# Shaping a minibinder for a phage connector protein

The starting design is a 70-residue minibinder that lays two helices against its target, a phage gp6-like head-tail connector protein.

Target sequence: MALISTDDAKAYLRVDSADEDATVGILLASAIRLCVDVARLTDDQWTVVNSENTSSDDYTEEELTAIRETMKVAILYACAYLFEHREEADHHALTMTLRSLLFAIREGAFS

Starting binder sequence: SEEELEEYLEEYERIKERYERNKEIIEEEAKETGISSELLKSLLKAIEETFLLVIEDLLEEVEEEEEEEQ

Along binder helix 1, R18 and R21 pair with acidic target residues. Helix 2 sets L43, A46, I47 and T50 against a largely hydrophobic surface, then offers D57 and E61 to target arginines. All structures and binding effects here are computed estimates, untested by experiment.

Each trial edits the template, the best design so far. Edits always refer to the binder.

## The central face and its borders

Problem 1: How does R18K+R21W+L43Q+L53A compare with the starting design?

Solution: It ranks far lower. K18 keeps the salt bridge to target D37, but neither it nor W21 pairs with target D43. Q43 loses target I26 and L82, and A53 hardly reaches target T95 and R99. Both lost charge pairs and thinner packing may contribute.

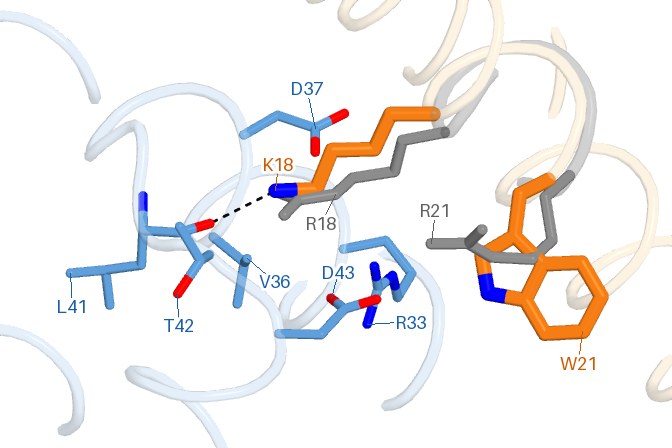
R18K+R21W near target R33, D37 and D43, with old side chains gray, new ones orange and target residues blue. Here and below, any dashes link polar atoms that lie close in one sampled model; the description keeps to bonds found in a majority of the models.

Problem 2: What does T33L+S42F do?

Solution: The ranking holds about level, so the template stays. L33 adds contact with target I26. F42 trades serine's hydrogen bonds to target H91 for packing against target L82, H85, R86, E88 and H91, without a net benefit for the pair.

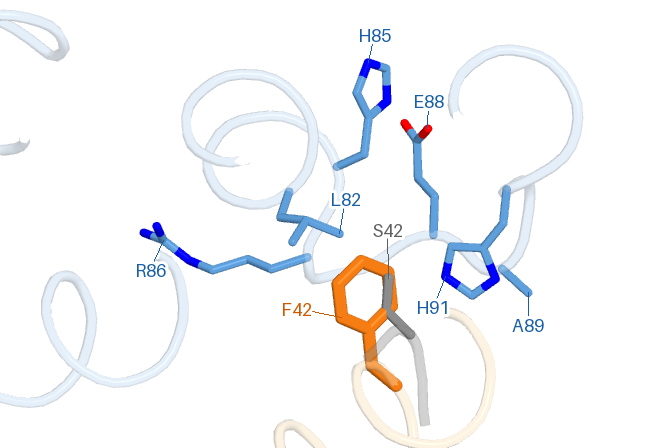
S42F beside target L82, H85, R86 and H91.

Problem 3: How does E29I+S42Y+I47L+T50V fare?

Solution: It brings a predicted gain and becomes the template. I29 and L47 keep their respective target partners, I26 and L34. Y42 lies against the target's H85–H91 loop and hydrogen-bonds to the H85 backbone. V50 exchanges target D37 for T95 while staying against L34 and V38. A more hydrophobic face may help, but no edit is isolated.

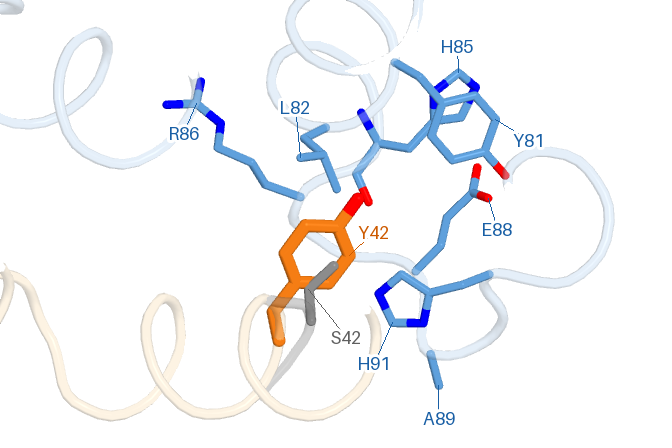
S42Y beside target L82, H85, E88 and H91.

Problem 4: What follows from L53E+V54T?

Solution: The predicted loss is large. E53 hydrogen-bonds to target H92 but gives up leucine's contact with target R99, and T54 only grazes target R40. The nonpolar stems of these arginines may prefer hydrophobic neighbors.

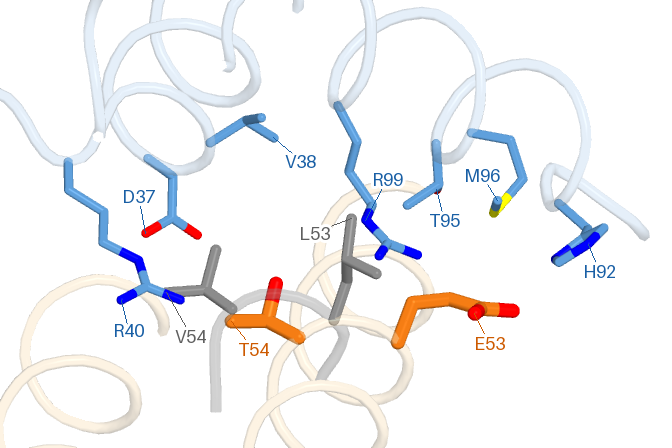
L53E+V54T near target R40, H92, T95 and R99.

Problem 5: Where does D57W rank?

Solution: It ranks lower. Tryptophan rests against target V38, R99 and R106 but cannot form aspartate's salt bridges to the arginines. The added bulk apparently fails to repay the lost charge pairing.

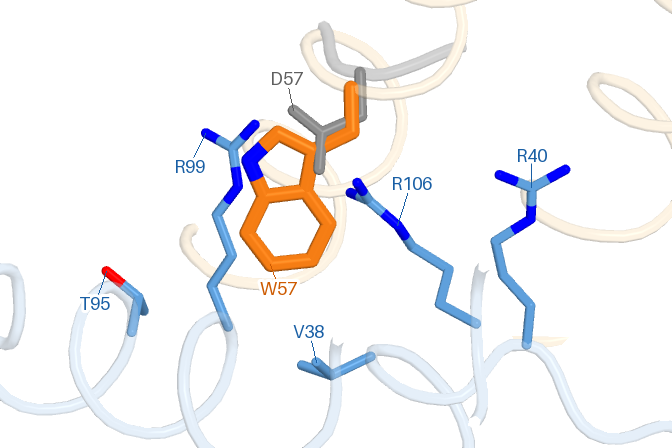
D57W beside target V38, R99 and R106.

## The target's loop and charged patches

Problem 6: What is the effect of R21Y+L39W+Y42F+A46V?

Solution: The result is a predicted loss. W39 gains target T23 and L27, and V46 gains target L82. However, Y21 loses the salt bridge to target D43, and F42 lacks tyrosine's hydrogen bonds to the loop. The individual effects cannot be separated.

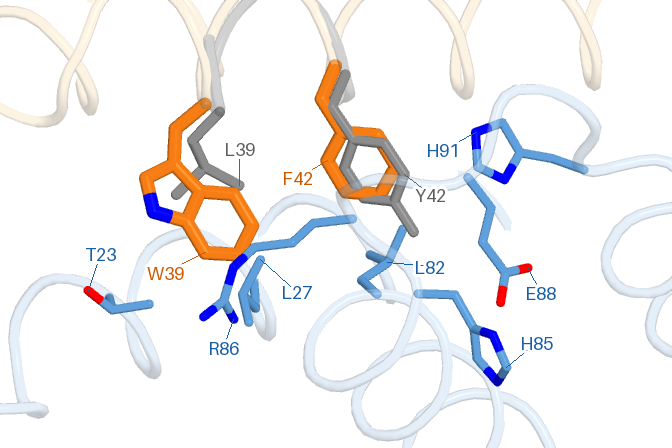
L39W+Y42F near target T23, L27, H85 and R86.

Problem 7: What happens with Y42S?

Solution: The ranking is essentially unchanged, and the template keeps Y42. Serine gives up the ring's broad packing but hydrogen-bonds to target H91 and the E88 backbone. This suggests that the gain in trial 3 does not depend on tyrosine.

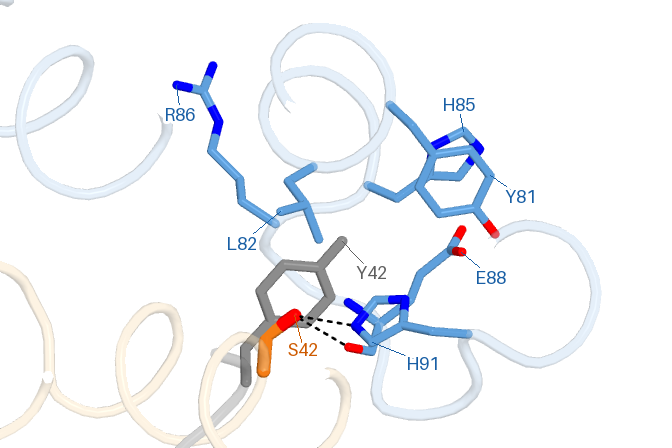
Y42S beside target H85, E88 and H91.

Problem 8: How does Y42F+D57G compare?

Solution: It ranks far lower. F42 retains most of the ring's contacts, while G57 loses the salt bridges to target R99 and R106, although binder E60 picks up the former. Since position 42 tolerates serine, the likelier cause is glycine, which can also destabilize a helix.

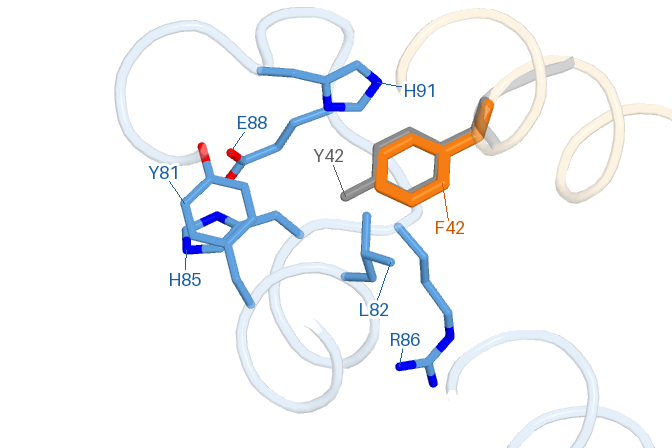
Y42F beside target L82, H85, R86 and H91.

Problem 9: What comes of R18E+A46I?

Solution: A large predicted loss follows, and the binder cannot be placed reliably. In the template, R18 pairs with target D37 and D43, which glutamate would probably repel. Isoleucine may also crowd target L34 and H91, where A46 sits.

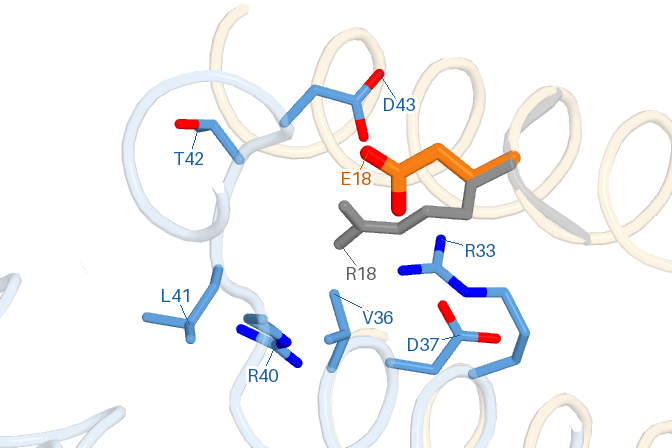
R18E near target D37 and D43, with the variant laid onto the template's pose.

## The middle of the helices

Problem 10: Does V50M change the ranking?

Solution: Yes, it ranks lower. Methionine keeps valine's contacts with target L34, V38 and T95 and adds L98. The contacts do not explain the loss, though confining a longer, flexible side chain could carry a cost.

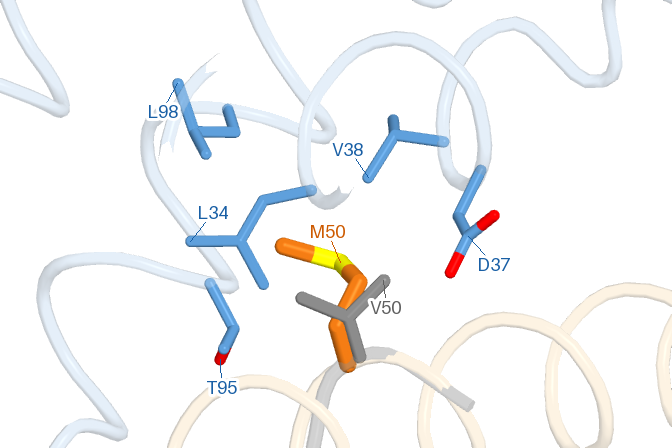
V50M among target L34, V38, T95 and L98.

Problem 11: How does N22E+L43K+A46Y+E49K fare?

Solution: It suffers a large predicted loss, leaving its placement uncertain. Template N22 hydrogen-bonds to target R33 and D37, L43 meets target I26, L27 and L82, and both A46 and E49 touch target H91. A buried charge at 43 or crowding at 46 could each disrupt this arrangement.

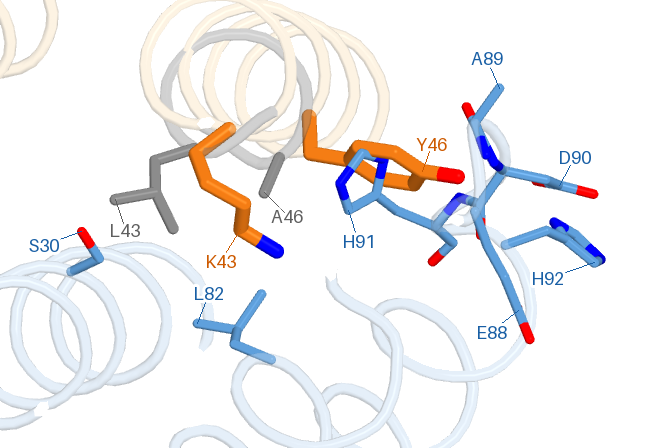
L43K+A46Y near target S30, L82 and H91, with the variant laid onto the template's pose.

Problem 12: What does Y42V do?

Solution: It makes no clear difference, so the template stands. Valine touches only target R86 and H91 and lacks tyrosine's hydrogen bonds. Position 42 appears to accept very different side chains.

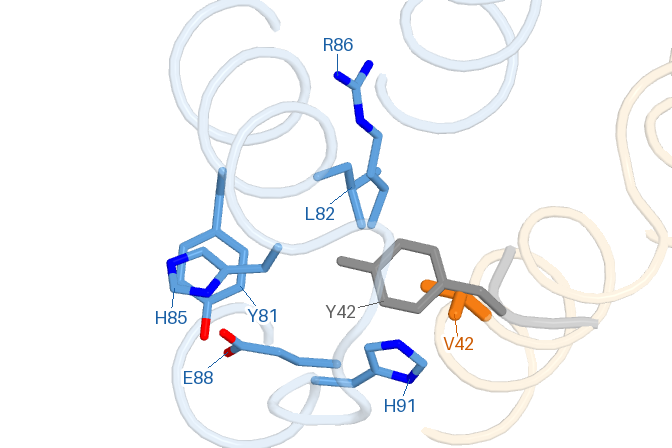
Y42V beside target H85, R86 and H91.

Problem 13: Where does I26F+A46Y rank?

Solution: It ranks far lower, with no dependable model of the complex. In the template, binder I26 fits against target I26, A29 and S30, and binder A46 against target L34 and H91. Either ring may be too large. Every variant enlarging A46 has lost ground, though always alongside other edits.

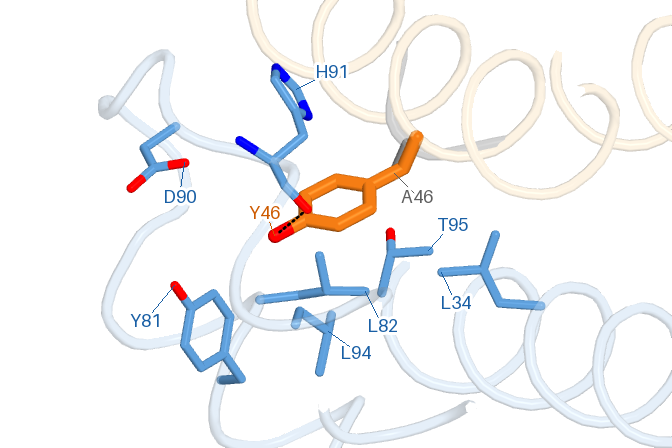
A46Y among target L34, Y81, L82 and H91.

## The helix ends and the central face

Problem 14: What is the effect of E4I?

Solution: It ranks higher and becomes the template. Neither glutamate nor isoleucine makes steady contact with the target here, so contacts do not explain the gain. Removing a charge from the binder's very acidic N-terminus might ease repulsion within the helix.

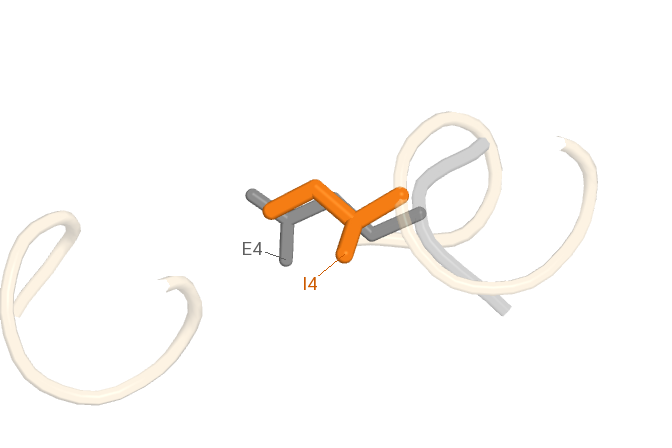
E4I, with no target residue close enough to be drawn.

Problem 15: How does E11M compare?

Solution: It ranks about level and is not carried forward. Glutamate and methionine both merely brush target R40, so there is probably little interaction to lose in this template.

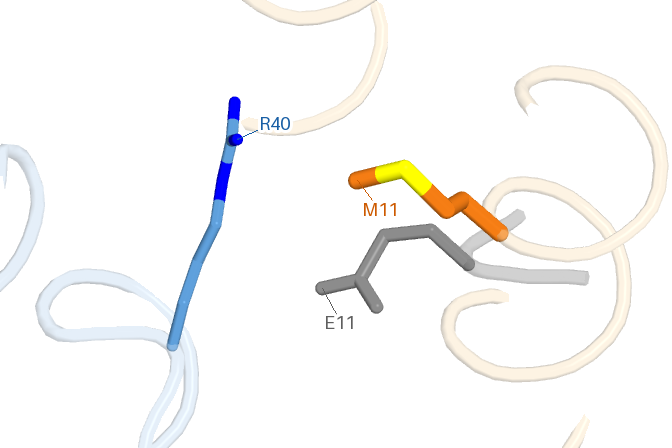
E11M near target R40.

Problem 16: What happens with L43F?

Solution: This single edit causes a large predicted loss. Phenylalanine keeps leucine's contacts with target I26, L27 and L82 and adds S30, so no missing contact accounts for it. The rigid ring may fit poorly in a space that suits leucine.

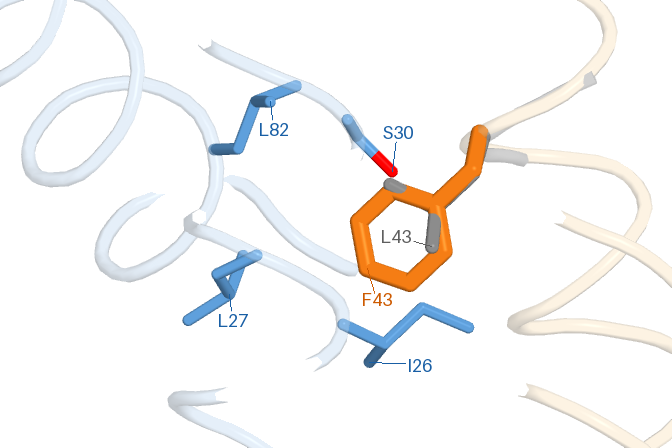
L43F among target I26, L27, S30 and L82.

Problem 17: What follows from Y42W+D57H+L58F+E61A?

Solution: The variant ranks lower. W42 stays against the target's loop, and F58 finds no steady partner. H57 loses the salt bridges to target R99 and R106, and A61 loses the one to target R40. Removing these acids is a plausible cause, even though binder E11 now pairs with target R40.

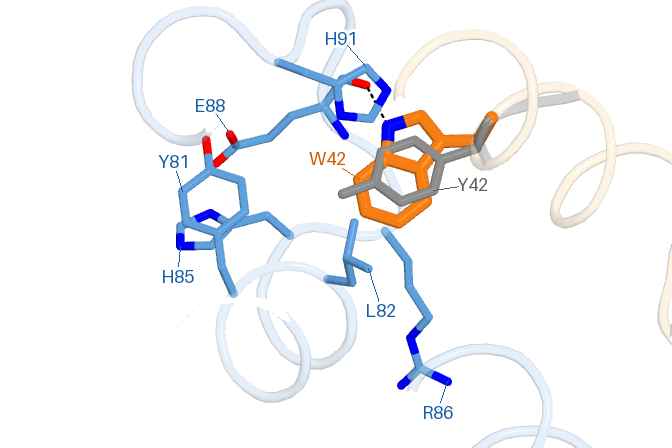
Y42W beside target H85, R86, E88 and H91.

Problem 18: How does E7A+V62Y fare?

Solution: It gives a predicted gain and becomes the template. Previously, E7 had no steady target contact and V62 only skimmed target F110. Now A7, Y62 and binder I4 all meet that ring, while binder E11 touches target A109. A small hydrophobic cluster may explain the gain, though neither edit is tested alone.

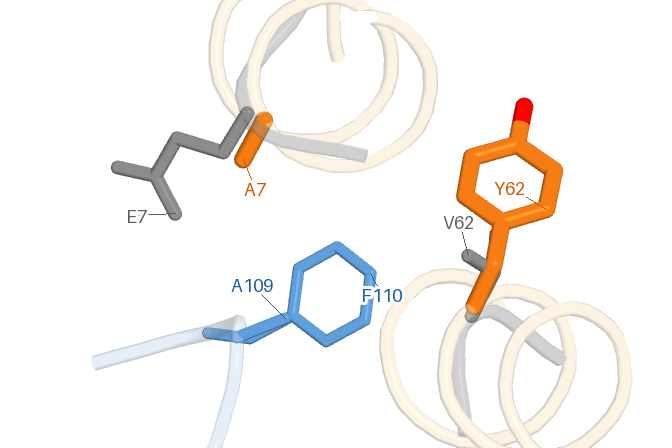
E7A+V62Y beside target A109 and F110.

## The whole interface

The best design carries E4I+E7A+E29I+S42Y+I47L+T50V+V62Y. It ranks far higher than the start, and its interface is predicted with confidence.

Final binder sequence: SEEILEAYLEEYERIKERYERNKEIIEEIAKETGISSELLKYLLKALEEVFLLVIEDLLEEYEEEEEEEQ

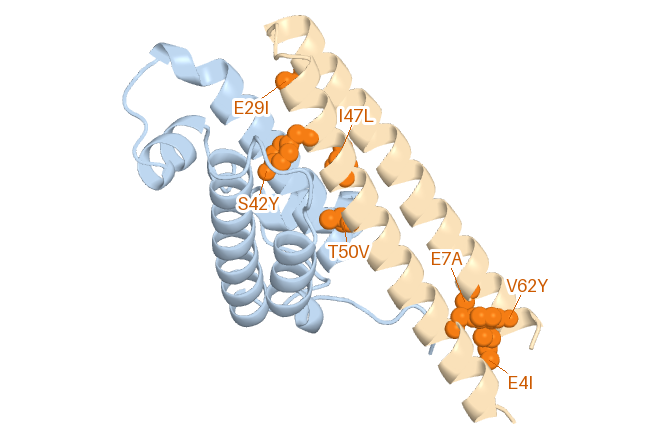
The final complex, with the target pale blue, the binder pale orange and side chains that differ from the start as orange spheres.

The predictions favor a center of modestly sized aliphatic side chains: binder L43 against target I26, L27 and L82, and binder A46, L47 and V50 around target L34. Binder L53 and V54 extend this nonpolar face, and I4, A7, Y8 and Y62 form a further patch around target F110.

Around the center, the predictions favor complementary charges: binder R18 and R21 for the acidic patch at target D37 and D43, binder D57 for target R99 and R106, and binder E61 for target R40. Of these, only D57 is tested alone. Binder position 42 is permissive, with tyrosine, serine and valine ranking alike.

The clearest edits to avoid are phenylalanine at binder position 43, methionine at 50 and tryptophan at 57. Combined edits also argue, less directly, against enlarging A46, replacing R18 or R21, and putting polar side chains at 43, 53 or 54.